User: What is the target?

Expert: It is a PepSY domain-containing protein from unclassified Desulfobulbaceae, possibly just one domain of it.

User: Here is the target: MKIISDKIDGPMKNEEVQAIIENEWDEGILYEFKKEHPDAVLVVSPAGDSVDYWVDIFDTNGEIVARFSMVDSELEQSLLMTN
And here is the starting nanobody: QVQLQESGGGLVQAGGSLRLSCAASGGTLDDYALAWFRQAPGKAREFAAGISWDGSNIDYEDSVKGRFTISRDNAKNTMYLQMNSLKPEDTAVYYCAAFVVGYNPSGEERIATFYWGKGTQVTVSS

This is the structural model for those sequences.
């Protein structure tokens, strides 16, 4: 799993955001994506008023697989509407 | 709209080095996460290296770690890939990519994707 970010302005340090994502990748809500996409590229980006961060999951080909929102250190999956 | 153009590809002997550049026009790269992907003949495109907007986080595909160095110079609106100790298996078209976010016309659907350059050929002879 690879993690990079856009410029973000949120309540946590970048290292804290990465640590939460890594834990969820290994042991939590992201584990199903680890099994299918072990080399996925995750991009952290700025969010709106009600969400602290977006986390978009891409396969190694650069195609989107899933998206999550982070609020108060918790990830929740958002629906992929279409490509 | 940002346009990305790679340069610096070419033919090199195994063990050699190349430096790829990705220059942007029509916009700035300053706030974007950036990456290099590559596509070897007959294979799917794959991630090679990525860099956060400020250079604070950098990741590599395992087979290039220690040999390739991604960097960015936001003042020049350019990203680089220094490729050392090149091997024949590094032969590919190399694409620069920028992570961008847009919204559909209603503003209700967030669309996140990589925006792609045209690619540059790297050929490593044995």
């Amino acid at each position: 799993m690879k993690i990079i970010s856009d410029k973000i302005d949120g309540p946590m340090k970048n290292e804290e955001v990465q640590a939460i994502i890594e834990n969820e990748w290994d042991e939590g809500i992201l584990y199903e994506f680890k099994k299918e996409h072990p080399d996925a590229v995750l991009v952290v980006s700025p969010a709106g008023d009600s969400v602290d961060y977006w986390v978009d999951i891409f396969d190694t080909n650069g195609e989107i697989v899933a998206r999550f929102s982070m609020v108060d250190s918790e990830l929740e999956q958002s629906l992929l509407m279409t490509n | 709209q940002v346009q990305l153009q790679e340069s610096g590809g070419g033919l090199v002997q195994a063990g050699g080095s190349l430096r790829l550049s990705c220059a942007a026009s029509g916009g700035t790269l300053d706030d974007y996460a950036l990456a290099w992907f590559r596509q070897a003949p007959g294979k799917a495109r794959e991630f090679a290296a990525g860099i956060s907007w400020d250079g604070s986080n950098i990741d590599y595909e395992d087979s290039v770690k220690g040999r390739f160095t991604i960097s960015r110079d936001n003042a020049k609106n350019t990203m680089y890939l220094q490729m050392n100790s090149l091997k024949p298996e590094d032969t590919a078209v190399y694409y620069c990519a920028a992570f961008v976010v847009g919204y559909n016309p209603s503003g209700e659907e967030r669309i996140a994707t990589f925006y792609w350059g045209k690619g540059t050929q790297v050929t490593v002879s044995s």
Where does it sit?

Expert: It covers the target's N-terminal strand and following loop (K2 to K7), a sheet face bearing V41, V43 and F58, and the loop around G62. All three CDRs and some framework residues take part. Numbering is sequential along each chain, with no antibody scheme. Every structure and outcome here is predicted, not measured.

User: Is the mutant with A33V and F114N a poorer binder than the starting design?

Expert: Yes, it is predicted to be far poorer. In CDR1, A33 packs on the target's I4 and S5, and its backbone hydrogen-bonds to D6. In CDR3, F114 lies against the target's F58 and G62. The mutant has no reliable pose. Valine may crowd the strand, or asparagine may be too polar for F58, but the effects cannot be separated.

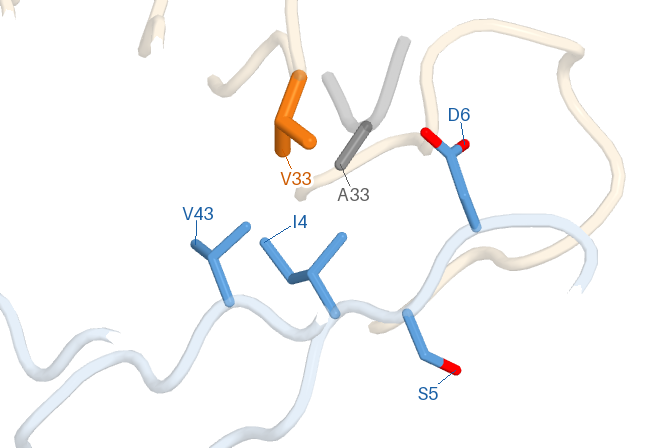
A33V beside target I4, S5, D6 and V43, with the old side chain gray, the new one orange and target residues blue. The close-ups each come from a single predicted structure, whose polar contacts are dashed; the text goes by what most predictions agree on, which may be fewer bonds.

User: Does F114L alone bind less well than the starting design?

Expert: No, it is predicted to bind better, and becomes the incumbent. Leucine keeps the contact with the target's F58, though not G62, while the binder's F99 trades D6 and D56 for I4. A smaller hydrophobic side chain may let that nonpolar patch settle more snugly.

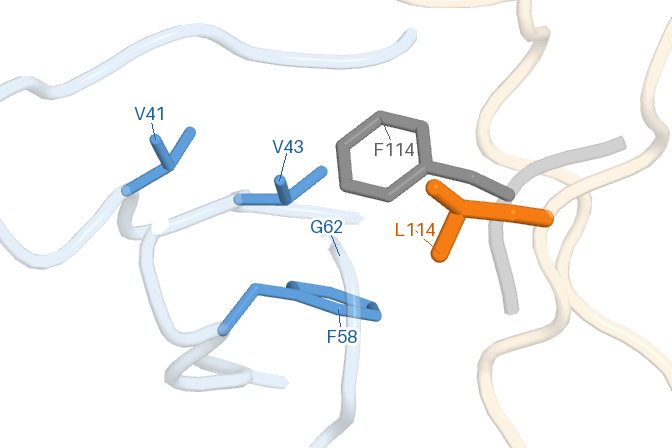
F114L with target V41, V43, F58 and G62.

User: Assume R110G is introduced. Is binding predicted to drop?

Expert: Yes, steeply. In the incumbent, CDR3's R110 packs on the target's W54, and its backbone hydrogen-bonds to R67. Glycine only grazes M81, and the binder's D31 loses hold of K7. New salt bridges to the target's K2 do not compensate. The long side chain probably helps seat the loop.

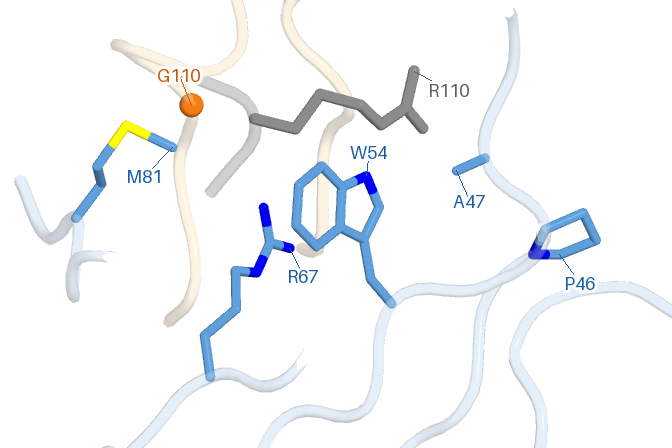
R110G with target P46, W54, R67 and M81.

User: Is binding better after G50N, or not?

Expert: Not better: the prediction is far worse. G50 in CDR2 lightly touches the target's I4, and with asparagine no dependable pose emerges. There may be no room for a side chain.

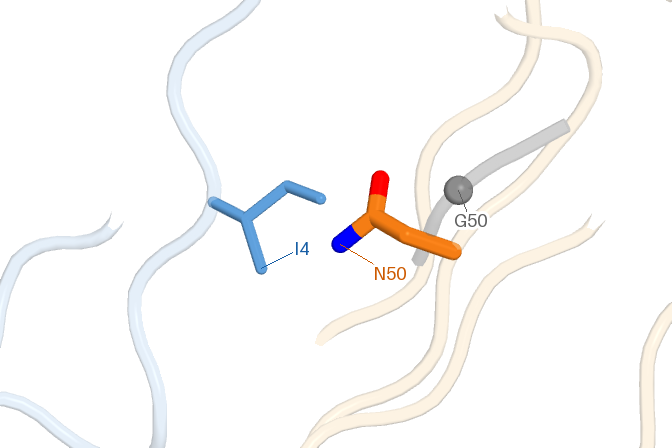
G50N next to target I4.

User: I'm deciding whether to order the mutant with S52G and N57G. Is it better or worse than the incumbent?

Expert: Worse; predicted binding drops sharply. Both sit in CDR2. S52 hydrogen-bonds to the backbone of the target's S5, which glycine merely brushes, while position 57 has little contact either way. The lost bond or a floppier loop could be responsible.

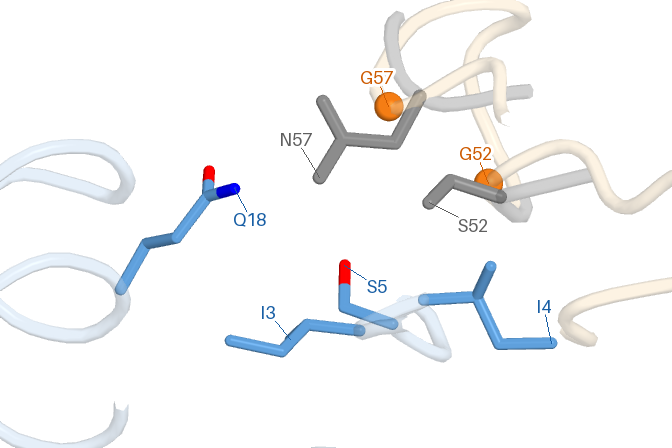
S52G and N57G with target I3, I4, S5 and Q18.

User: Classify the effect of W53A with R110E on affinity: enhancing, neutral or detrimental?

Expert: Strongly detrimental, by prediction. CDR2's W53 pairs backbones with the target's S5 and packs on D6 and K7, while R110 rests on W54. No credible pose remains. Losing the ring or reversing the charge against this acidic target could each contribute.

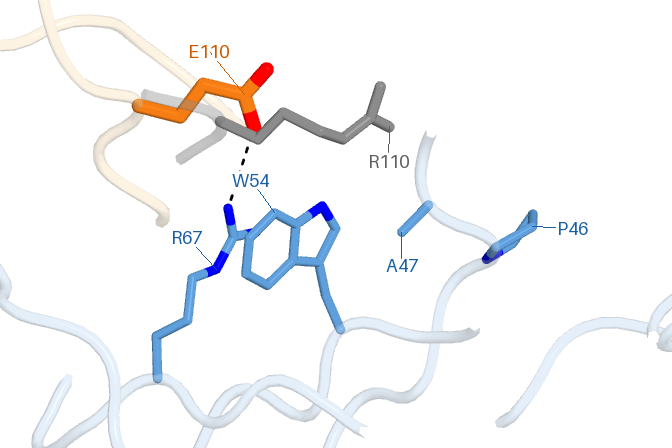
R110E with target P46, A47, W54 and R67.

User: Is Y32L a poorer binder than the incumbent?

Expert: No, it is predicted to be equivalent, and is not carried forward. Y32 in CDR1 only skims the target's S5 and D6, and leucine skims D6, so the ring seems to add little.

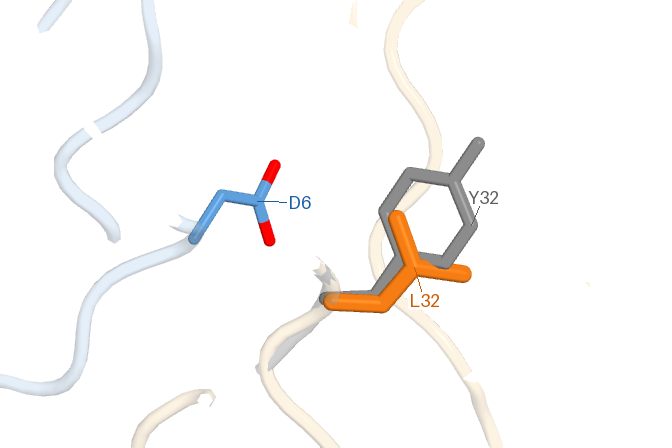
Y32L near target D6.

User: Does the mutant with W53Y and R110Y bind less well?

Expert: Yes, far less well in the prediction. With no trustworthy pose, nothing shows tyrosine taking over W53's packing on the target's D6 and K7, or R110's on W54. Either replacement could be at fault.

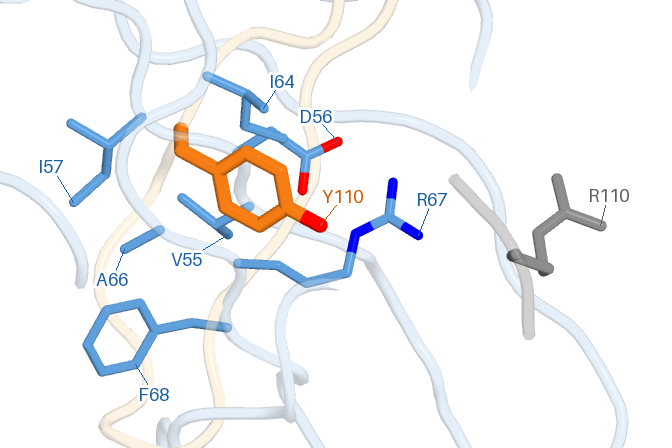
R110Y, overlaid on the earlier design's pose, with target D56, I64, R67 and F68.

User: Suppose N57V goes in. Is binding predicted to drop?

Expert: Yes, by a lot. N57 grazes the target's I3, I4 and Q18, and valine still grazes I3 and Q18. The binder's E109 leaves M81, but the contacts hardly explain so large a loss.

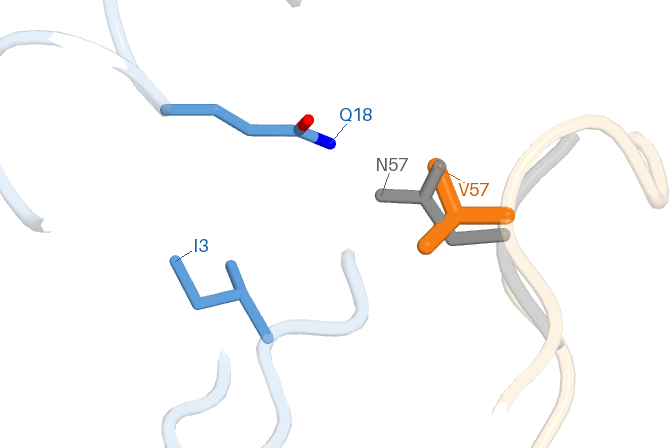
N57V with target I3 and Q18.

User: Does I51D improve binding, or not?

Expert: It does not; predicted binding is much worse. I51 in CDR2 scarcely reaches the target's I4, yet aspartate leaves no convincing pose. This position usually faces the nanobody's core, where a charge could unsettle the loop.

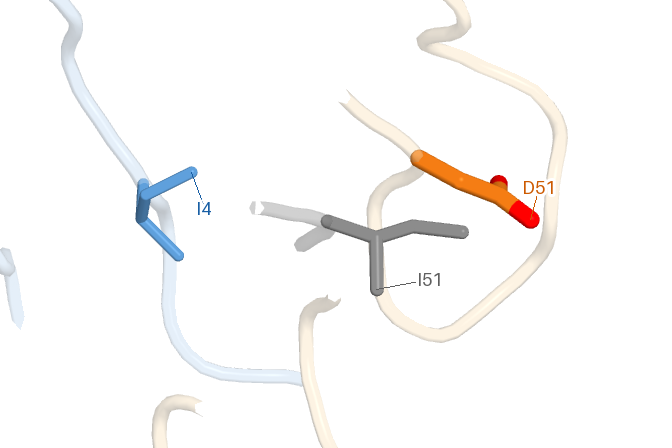
I51D near target I4.

User: If I order A33Q, should I expect better or worse binding?

Expert: Expect much worse. Alanine fits against the target's I4 and S5, whereas glutamine yields no reliable pose. Together with the earlier valine mutant, this suggests a tight space.

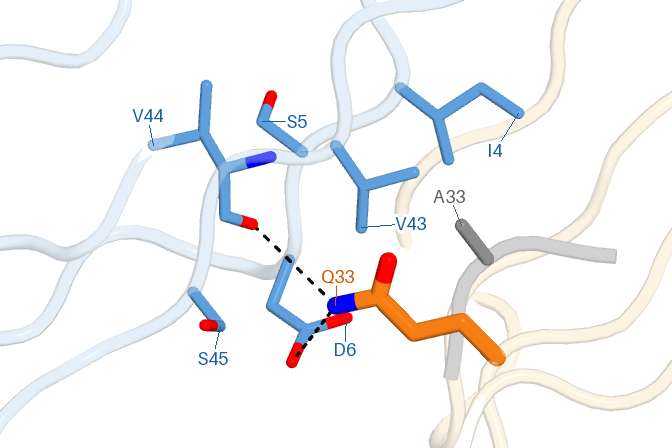
A33Q with target I4, S5, D6 and V43.

User: How would you classify D59N with V101P?

Expert: Enhancing, as predicted affinity rises, and this becomes the incumbent. In CDR2, N59 packs on the target's K2 just as aspartate does. In CDR3, proline exchanges valine's contact with S45 for D6 and P46, while the binder's E109 gains W54 and I111 gains L80. Proline may stiffen the loop, and losing a negative charge may suit an acidic target, but neither is tested alone.

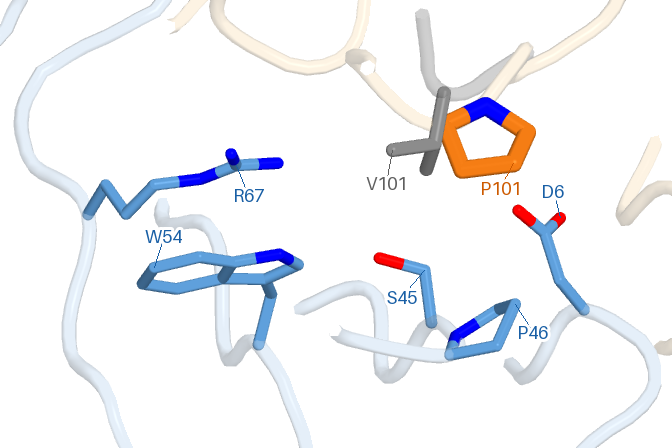
V101P with target D6, S45, P46 and W54.

User: Is S52I a poorer binder than this incumbent?

Expert: Yes, a far poorer one by prediction. Isoleucine packs on the target's I4 and S5 but cannot make serine's hydrogen bond to the S5 backbone. Framework residues F37 and R45 also lose contacts at the target's N61. A small hydroxyl seems to suit this strand edge.

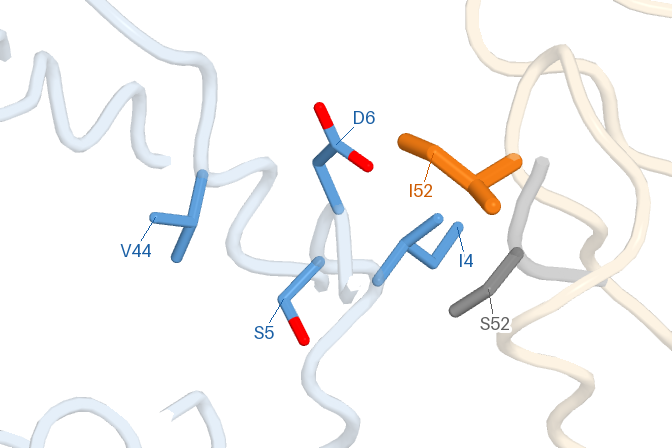
S52I with target I4, S5, D6 and V44.

User: Does L34H bind less well?

Expert: Yes, it is modelled to bind much less well. Either residue at this CDR1 position barely reaches the target's I4, yet CDR3 contacts rearrange, with P101 leaving P46 and I111 leaving I64. Histidine may disturb the core beneath the loops.

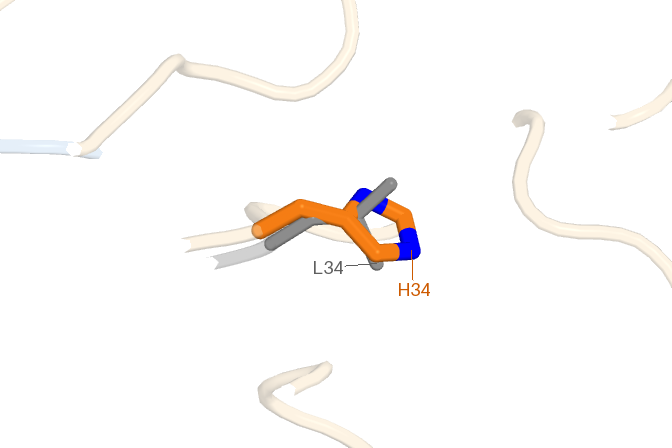
L34H, with no target residue close enough to draw.

User: Assume S52N and L114M are introduced. Does predicted binding drop?

Expert: Yes, heavily. Asparagine keeps the bond to the target's S5 backbone and adds contact with D6, while methionine packs on F58 and G62, as leucine does in the incumbent. However, the pose shifts, with the binder's D31 losing K7 and A33 losing S5. Extra bulk at 52 may be the cause, though methionine cannot be excluded.

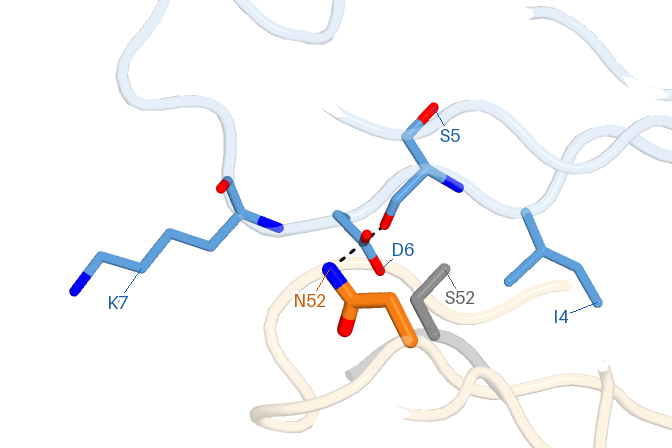
S52N with target I4, S5, D6 and K7.

User: Is binding better after G50T and N57Y, or not?

Expert: No, it is predicted to be far worse. G50 and N57 both lie lightly against the target's I4, and the bulkier pair gives no dependable pose. Crowding is plausible, but cannot be pinned on either.

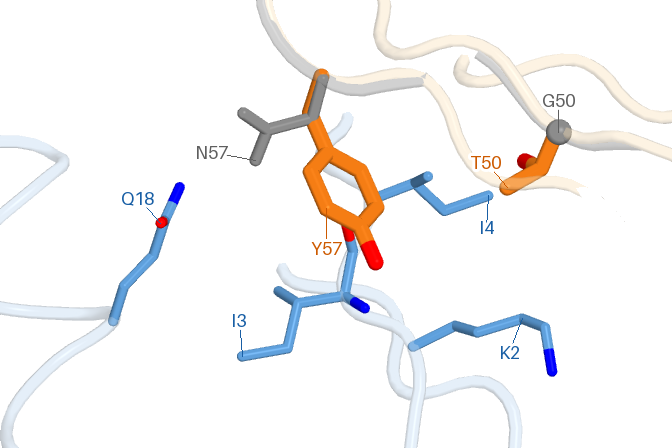
G50T and N57Y, overlaid on the earlier design's pose, with target K2, I3, I4 and Q18.

User: Which design is best overall?

Expert: The one carrying F114L, D59N and V101P, which has a confidently modelled interface and is predicted to bind far better than the start.
Its sequence is: QVQLQESGGGLVQAGGSLRLSCAASGGTLDDYALAWFRQAPGKAREFAAGISWDGSNINYEDSVKGRFTISRDNAKNTMYLQMNSLKPEDTAVYYCAAFVPGYNPSGEERIATLYWGKGTQVTVSS

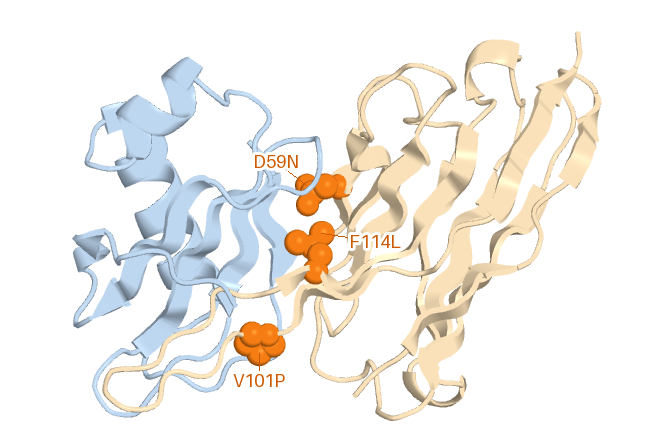
The final complex, target pale blue and binder pale orange, with side chains that differ from the start as orange spheres.

User: What does this target want from a binder?

Expert: The predictions favor a close fit along its N-terminal strand, with backbone hydrogen bonds from the binder's D31, A33 and W53, small residues at 33 and 50, and serine at 52. On the sheet they favor hydrophobic packing, with F99 on the target's I4, V43 and F58, and leucine rather than phenylalanine at 114. They also favor arginine at 110, and P101 paired with N59. Framework residues F37, R45, F47 and W116 hold the target's T60 to G62 loop.

The binder's position 32 tolerates leucine. The predictions argue against added bulk beside the N-terminal strand, polar replacements for the binder's L34 and I51, and valine for N57, even though those residues hardly touch the target.